The starting design was an antibody Fv that sat on a mostly loop-built surface of its target, the non-heme iron oxygenase ferredoxin subunit from an Actinomycetota bacterium. All structures and binding effects described here were computed, not measured in a laboratory.

Target sequence: MTLQDVYRLGDLVDGQAVRVVVGAQPIALVLTDGELFAVDDRCSHADVSLSEGEVEGCLIECWLHGSQFDLRTGQPTCLPANAPVATFSVAVSGEGPDARILIDV

Starting design: VH: EVQLLESGPGLVKPSQTLSLTCTVSGGSISDGDYGWSWIRQHPGKGLEWIGYIGRGDKLYYNPSLKSRVAMSVDTSKNQFSLTLSSVTAADTAVYYCARLNLERIAFDIWGQGTLVTVSS VL: DIQMTQSPSSLSASVGDRVTIACRASQSIISSLNWYQQKPGKAPKLLIYAASTLQSGVPSRFSGSGSGTDFTLTISSVRPEDFATYFCQQIWTIPTTFGQGTKVDIK

Structure prediction before any mutation:
Amino acid sequence: MTLQDVYRLGDLVDGQAVRVVVGAQPIALVLTDGELFAVDDRCSHADVSLSEGEVEGCLIECWLHGSQFDLRTGQPTCLPANAPVATFSVAVSGEGPDARILIDV
Amino acid sequence: EVQLLESGPGLVKPSQTLSLTCTVSGGSISDGDYGWSWIRQHPGKGLEWIGYIGRGDKLYYNPSLKSRVAMSVDTSKNQFSLTLSSVTAADTAVYYCARLNLERIAFDIWGQGTLVTVSS
Amino acid sequence: DIQMTQSPSSLSASVGDRVTIACRASQSIISSLNWYQQKPGKAPKLLIYAASTLQSGVPSRFSGSGSGTDFTLTISSVRPEDFATYFCQQIWTIPTTFGQGTKVDIK
Repeated sequence: MTLQDVYRLGDLVDGQAVRVVVGAQPIALVLTDGELFAVDDRCSHADVSLSEGEVEGCLIECWLHGSQFDLRTGQPTCLPANAPVATFSVAVSGEGPDARILIDV
Repeated sequence: EVQLLESGPGLVKPSQTLSLTCTVSGGSISDGDYGWSWIRQHPGKGLEWIGYIGRGDKLYYNPSLKSRVAMSVDTSKNQFSLTLSSVTAADTAVYYCARLNLERIAFDIWGQGTLVTVSS
Repeated sequence: DIQMTQSPSSLSASVGDRVTIACRASQSIISSLNWYQQKPGKAPKLLIYAASTLQSGVPSRFSGSGSGTDFTLTISSVRPEDFATYFCQQIWTIPTTFGQGTKVDIK
């Protein structure tokens, strides 16, 4: 498994999603309630960016259709989405705000 | 056949609020297959998206306009509306309402547009 | 914001010519790109969605191609009614953004 350095921890705000790209894979990187999550940035229902959606707790909402996904599992929690988004393992290397966020794609 | 028609004042003074209404005919504004949007076109320039009303009347605004814009839906009149506060000459544009097809992810029906001029 | 840049800004073509319009995104938009036609004094009309899928009722002489950052609208044999301005639009992110337009004049 190859971890990729994608983001500086200090630049990520709690409650915020950002888009990072590893190769050709867009990823929504989310910090919420002190936890980091990484999911496919492509909504499973439509080709729109999930990182543009609202984060509430461990849920992220697609801005186009309003579908919500559980960041822990990638599973949709409400219609119209009925298929999951992929999830990716996240690790942190280093300490403090200069620590790096690593993703296993 | 679904049609959209913009209405509202064509002349607005600086610092006032621009108000527009889009009337939907031949279809229901509550149809969950669609979203509803305002888009404007500045004189001799390109198109600028203003905002979008999605499922459950969820609102999404262009960040560049977010502090001044509000949109709403009136399902009883089959209408949606736009207000833009504190207008300046830079807000002079043709304003379109448009239907977002949620399957195709595109604006598949547009109103005819209404020119709003901001002038003293 | 994702900037959409069209080229050329304008062109002239004779009836029957093949016309190609380019649209470049400042970052990858996958294939979330639409093309619109706008005639003077009229609202834009959807031609192509999802980069390459033709909207219902649009003549087959129109086609779209590309993915990622580079996209093309092609009119295989231009007709007099194709005099218009053409806009690309990305709808991958908020705000959805449009190219500055390409004006096609018929000689």

Numbering is sequential along each chain. Binder residues are marked VH or VL, and unmarked residues belong to the target.

VH Tyr52 and VH Tyr60 in CDR-H2 gathered around Trp63, together with VL Ile91 and VL Ile94 in CDR-L3. VH Lys58 paired with Glu54 and Glu61, while VH Leu102 and VH Ile105 in CDR-H3 rested on Leu64. VL Trp92 lay across a separate patch around Asp47.

Trial 1 made VH Y60R, replacing a tyrosine that hydrogen-bonded to Glu61 and leaned on Trp63. Predicted affinity was about the same, so the starting design remained the running best. The arginine still lay against Trp63 and bonded to the backbone of Glu52 instead, apparently an even exchange.

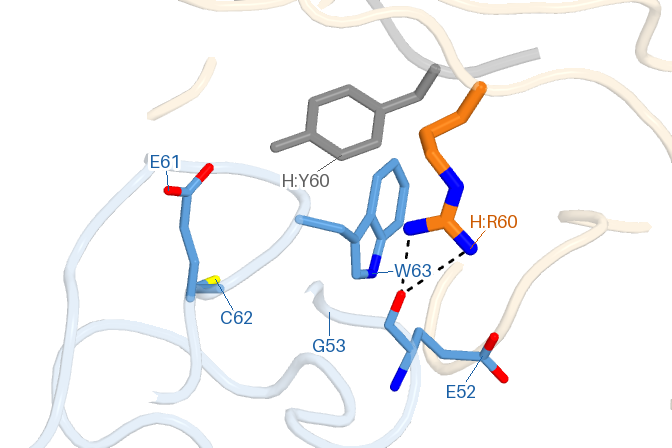
VH Y60R is shown with the old side chain in gray, the new one in orange, and target residues including Glu52, Glu61 and Trp63 in blue. Here and below, any dashes link polar atoms that lie close in one sampled model; the text counts only contacts that most of the models share.

In trial 2, VL W92D replaced the tryptophan that covered Pro26, Asp41, Arg42, Asp47, Val48 and Ser49 and shared a backbone hydrogen bond with Ser49. Predicted affinity decreased sharply. The aspartate could not be placed reliably, so its contacts are unknown. Losing a broad ring and bringing negative charge toward Asp41 and Asp47 were both plausible costs.

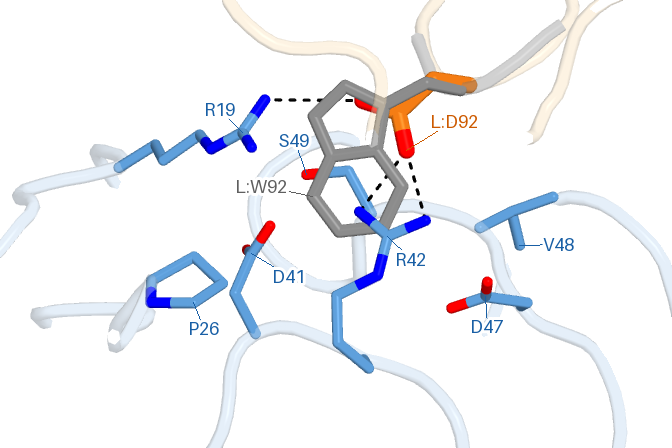
VL W92D is shown with target Pro26, Asp41, Arg42 and Asp47 to Ser49.

Trial 3 combined VH Y52L + VH L102G. The tyrosine had touched Trp63 and bonded to the Leu64 backbone, while the leucine had touched Leu64 and bonded through its own backbone to His65. Predicted affinity hardly moved, and the pair was not kept. VH Leu52 met Trp63 and Leu64, but VH Gly102 only grazed the target. New contacts from VH Trp49 to Trp63 and from VH Arg55 to Gly66 may have offset the losses.

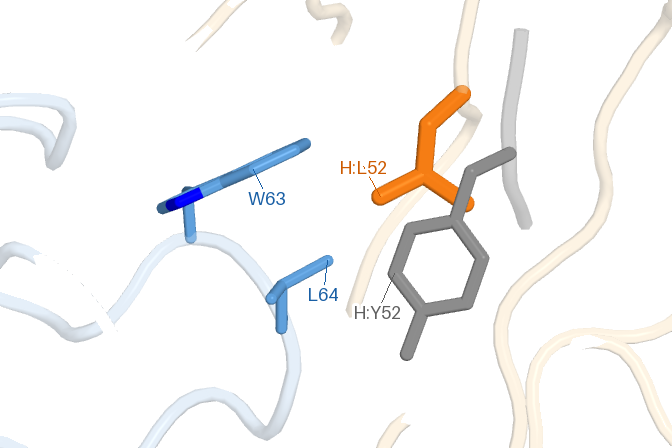
VH Y52L is shown with target Trp63 and Leu64.

Trial 4, VH K58R + VL I94E, changed the lysine that formed salt bridges with Glu54 and Glu61 and the isoleucine that touched Glu52 and Trp63. Predicted affinity decreased. The arginine preserved the salt bridges, but the new glutamate sat close to Glu52, and VH Leu102 lost its contacts with Leu64 and His65. Repulsion between the glutamates was a likely contributor, although neither substitution was tested alone.

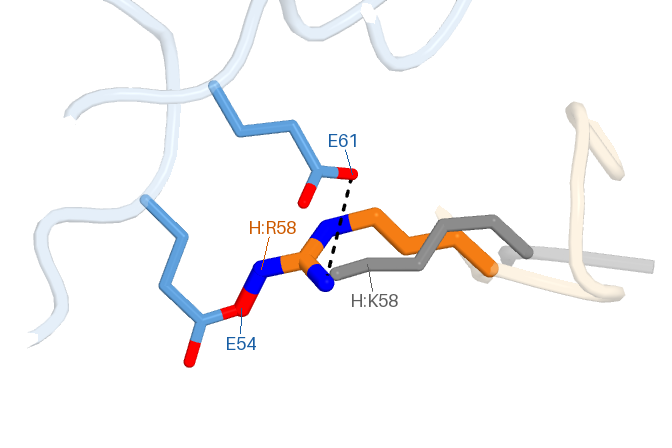
VH K58R is shown with target Glu54 and Glu61.

In trial 5, VH Y60D + VL I94T altered two neighbors of Trp63: the tyrosine that also bonded to Glu61 and the isoleucine that also touched Glu52. The result was a decrease in predicted affinity. The aspartate scarcely reached Trp63, and the threonine kept Trp63 but lost Glu52. VH Tyr52 also left Trp63, and VH Lys58 lost its bridge to Glu54. Thinner packing and an added acid near an acidic surface could both have mattered.

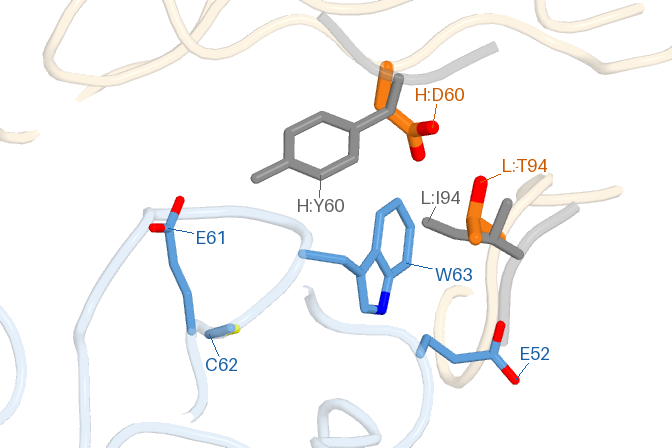
VH Y60D + VL I94T is shown with target Glu52, Glu61 and Trp63.

Trial 6 introduced VH I105D where the isoleucine had rested on Ala46 and Leu64. Predicted affinity increased, and this became the running best. The aspartate stayed against Leu64 and added a hydrogen bond to His65, whose ring is a natural partner for a carboxylate. That bond probably outweighed the lost Ala46 contact. Elsewhere, VL Ile30 and VL Ser32 settled against Asp47, and VH Tyr52 against Leu64.

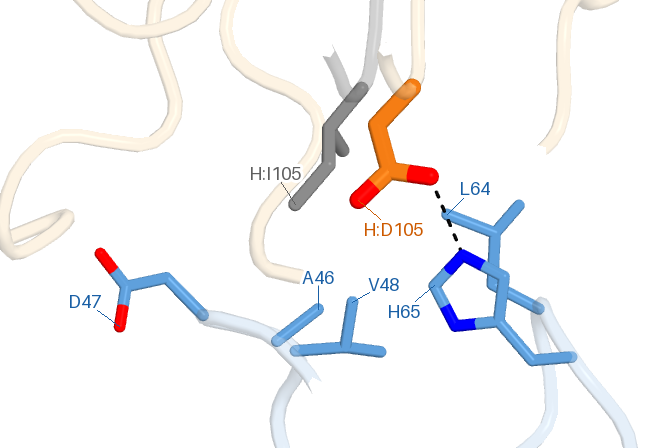
VH I105D is shown with target Ala46, Leu64 and His65.

Trial 7 made VL I30F in CDR-L1, where the isoleucine touched only Asp47. Predicted affinity increased again, and the substitution joined VH I105D in the running best. The phenylalanine kept Asp47 and also reached Pro26 and Arg42. Aromatic rings pack well against proline and arginine, so wider coverage of this patch was the likely benefit.

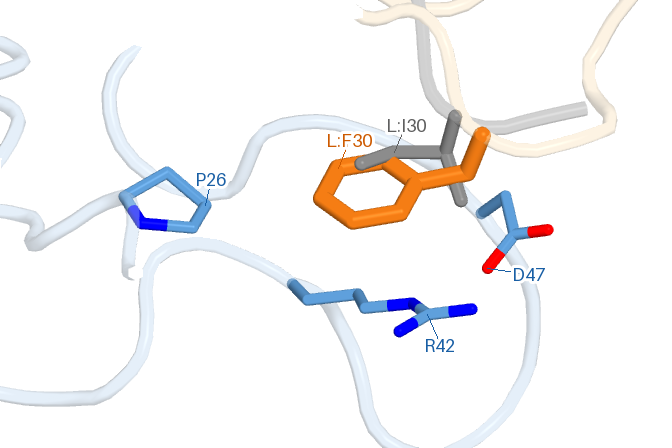
VL I30F is shown with target Pro26, Arg42 and Asp47.

In trial 8, VH G54L put a side chain on a CDR-H2 glycine that had no lasting contact with the target. A large decrease in predicted affinity followed. The leucine lay against His65, which does not by itself explain the loss. In that position it may have crowded the histidine or strained its own loop.

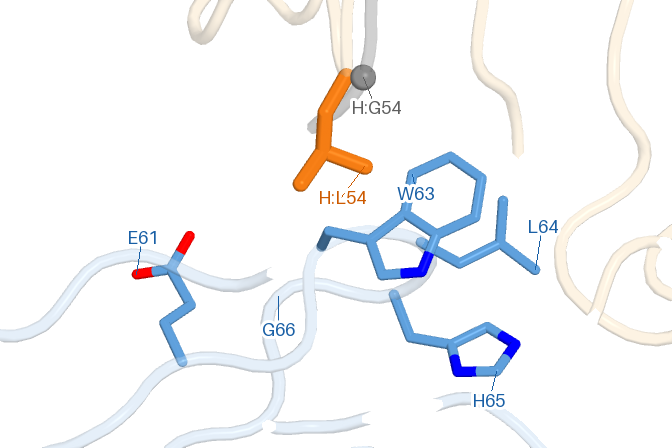
VH G54L is shown with target Glu61 and Trp63 to Gly66.

Trial 9, VH D105I, restored the original isoleucine in place of the aspartate that touched Leu64 and bonded to His65. Predicted affinity decreased steeply. The isoleucine touched Ala46, Val48, Leu64 and His65 but could not supply the hydrogen bond, and VH Leu102 lost its backbone bond to His65 as well. Polar pairing with this histidine seemed to be worth more than broader nonpolar contact.

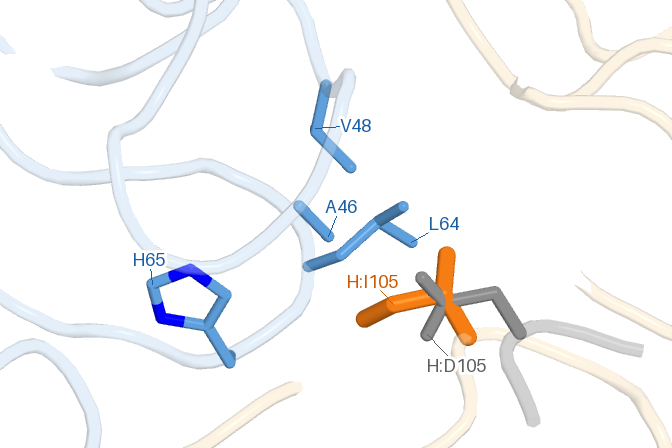
VH D105I is shown with target Ala46, Val48, Leu64 and His65.

Trial 10 tested VH L102F on the leucine that now lay against both Leu64 and His65 and bonded to the latter through its backbone. Predicted affinity decreased. The phenylalanine retained the His65 interactions but lost Leu64, suggesting that a flat ring fitted there less well than a branched chain.

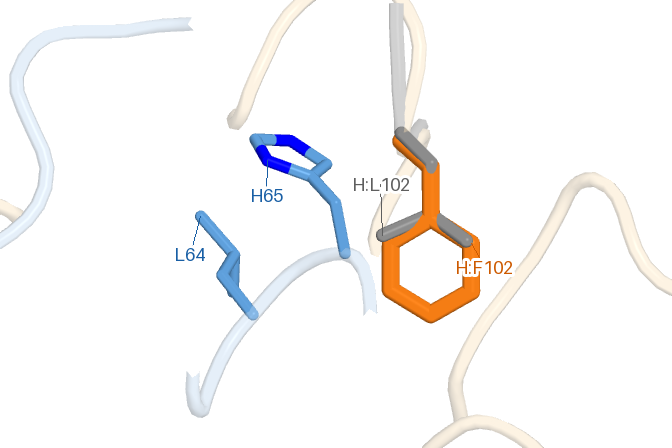
VH L102F is shown with target Leu64 and His65.

Trial 11 exchanged the same leucine, with the same contacts, through VH L102S. Here too, predicted affinity decreased. The serine touched His65 but lost Leu64 and the backbone bond, and new VH Arg55 bonds to the Gly66 and Leu79 backbones evidently did not compensate. Both single substitutions pointed to the value of covering Leu64, although glycine had been tolerated here alongside VH Y52L in the starting design.

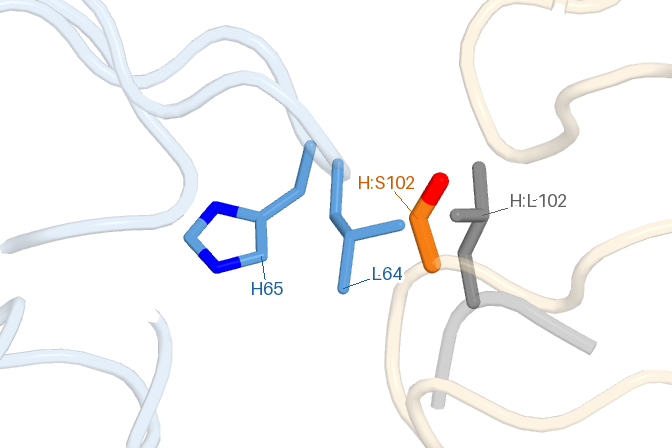
VH L102S is shown with target Leu64 and His65.

In trial 12, VL P95K replaced a CDR-L3 proline that made no consistent target contact. Predicted affinity was essentially unchanged, and the running best stood. The lysine only brushed Glu52. VH Tyr60 gained a bond to the Trp63 backbone while VH Tyr52 and VH Leu100 released Leu64, shifts that may have canceled out.

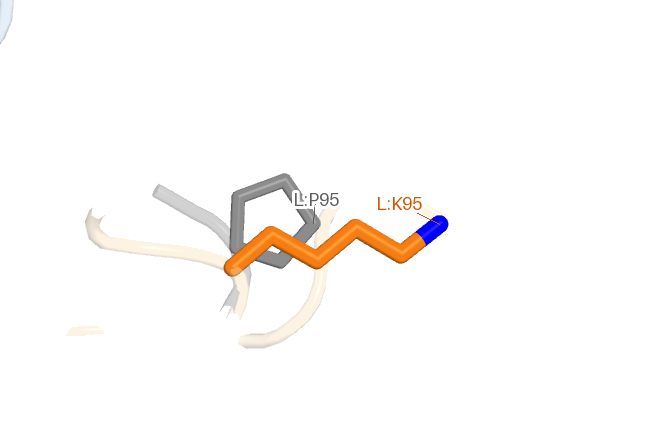
VL P95K is shown with no target residue near enough to draw.

Trial 13 paired VH G54L + VL I29V, at positions that had no stable contact with the target. Predicted affinity decreased greatly. The valine stayed out of contact, and the leucine again lay against His65. The resemblance to trial 8 suggested that the leucine's placement was responsible.

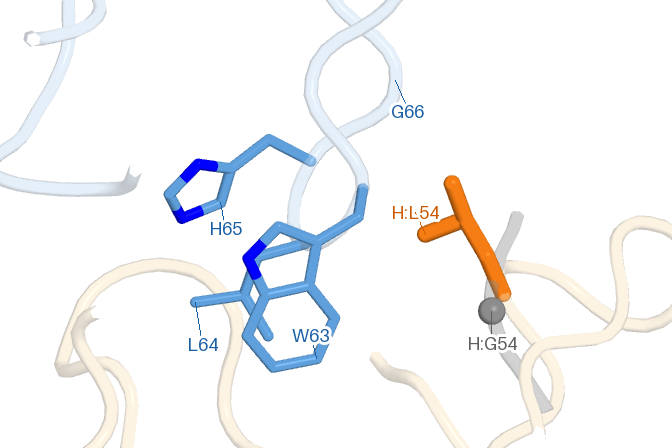
VH G54L is shown with target Trp63, Leu64, His65 and Gly66.

Trial 14 paired VH G54L + VL P95K, again changing residues with no stable target contact. Predicted affinity increased, and both substitutions entered the running best. This time the leucine lay on Trp63 and Leu64 instead of His65. Its neighbor VH Arg55 traded a bond to the His65 backbone for bonds to the Trp63 and Leu64 backbones and a salt bridge with Glu61, while VH Tyr52 released Leu64.

The leucine's more hydrophobic setting and the repositioned arginine plausibly supplied the gain, but neither substitution had helped alone. The lysine had no lasting target contact, so its role was presumably indirect. Since VH Tyr52 had also released Leu64 in trial 12, the lysine may have favored an arrangement with room for the leucine.

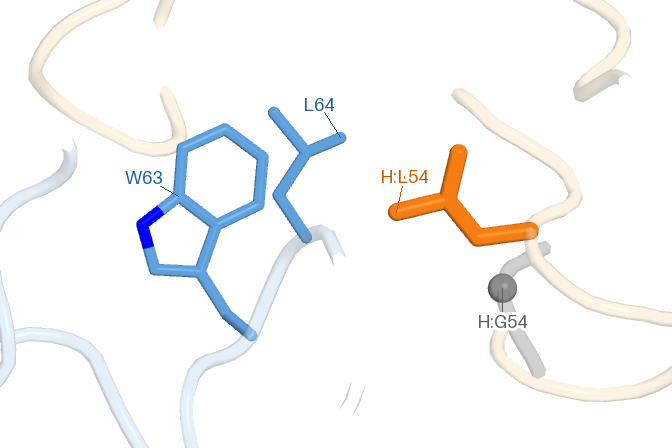
VH G54L is shown with target Trp63 and Leu64.

Trial 15 made VH R55K, replacing the arginine that bridged to Glu61, bonded to the Trp63 and Leu64 backbones and touched His65. Predicted affinity stayed about level, and the substitution was not kept. The lysine made no persistent contact, and VH Lys58 lost its bridge to Glu54. The contacts do not explain this tolerance, which cautions against crediting the arginine for the previous gain.

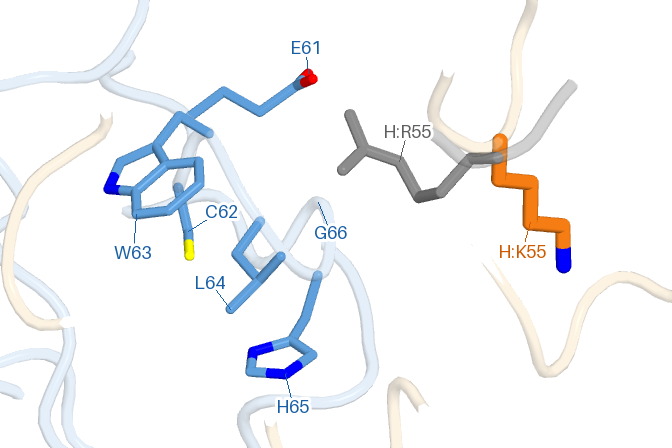
VH R55K is shown with target residues Glu61 to Gly66.

In trial 16, VH R55K + VL T93V changed that same arginine and a threonine that rested on Glu52. There was again little change in predicted affinity, and the running best stood. The lysine remained disengaged, and the valine, similar in shape to threonine, kept the Glu52 contact. The threonine's hydroxyl therefore seemed dispensable.

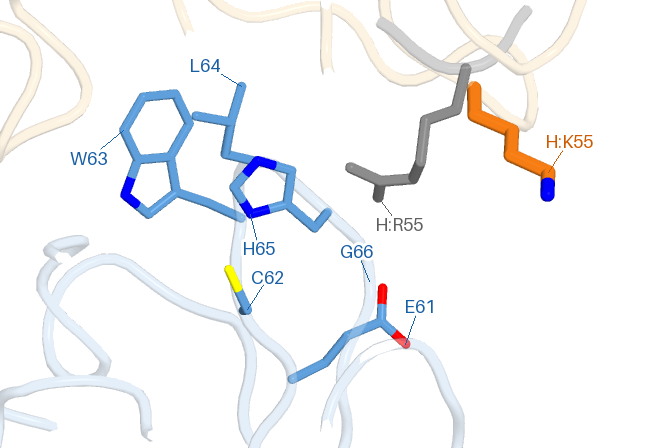
VH R55K is shown with target residues including Glu61, Trp63, Leu64 and His65.

Trial 17 tested VL W92K on the tryptophan that covered Asp41, Arg42, Asp47, Val48 and Ser49. Predicted affinity decreased sharply. The lysine kept Val48, Ser49 and the backbone bond to Ser49, but lost the rest and brought its positive charge near Arg19. With substitutions of either charge faring so poorly, the broad ring was probably what this patch required.

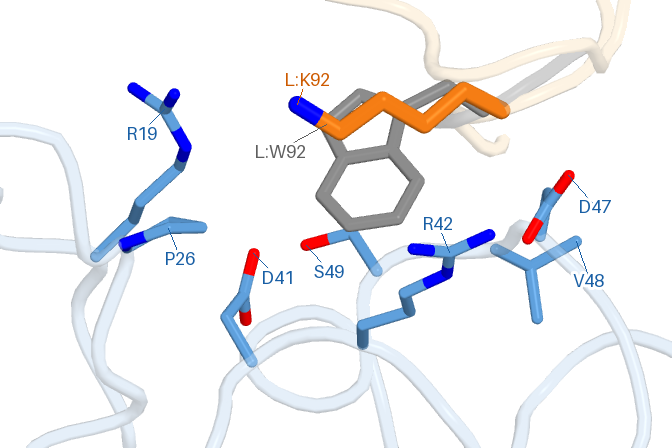
VL W92K is shown with target Arg19, Asp41, Arg42 and Asp47 to Ser49.

The best design overall was that of trial 14, carrying VH G54L + VH I105D + VL I30F + VL P95K. Its predicted affinity had increased greatly over the start, and its interface was modelled with confidence.

Final design: VH: EVQLLESGPGLVKPSQTLSLTCTVSGGSISDGDYGWSWIRQHPGKGLEWIGYILRGDKLYYNPSLKSRVAMSVDTSKNQFSLTLSSVTAADTAVYYCARLNLERDAFDIWGQGTLVTVSS VL: DIQMTQSPSSLSASVGDRVTIACRASQSIFSSLNWYQQKPGKAPKLLIYAASTLQSGVPSRFSGSGSGTDFTLTISSVRPEDFATYFCQQIWTIKTTFGQGTKVDIK

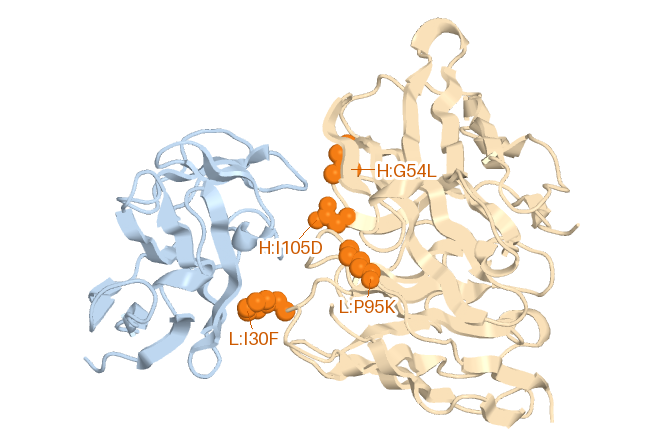
The whole final complex is shown with the target in pale blue, the binder in pale orange and the side chains that differ from the start as orange spheres.

Against this target, the predictions favored aromatic coverage of the patch around Arg42 and Asp47, with tryptophan at VL 92 and phenylalanine at VL 30 reaching Pro26. At Leu64 and His65, they favored leucine at VH 102 and a hydrogen-bonding aspartate at VH 105. Around Trp63, they favored side chains large enough to pack: tyrosine at VH 52, tyrosine or arginine at VH 60, and isoleucine at VL 94. A positive residue at VH 58 complemented Glu54 and Glu61, whereas VH 55 and VL 93 tolerated conservative changes.

The predictions argued against a charged residue at VL 92, isoleucine at VH 105, and phenylalanine or serine at VH 102. Acids at VH 60 or VL 94 also looked unfavorable, though they were tested only in pairs. Leucine at VH 54 was favored only together with lysine at VL 95, when it lay on Trp63 and Leu64 rather than against His65.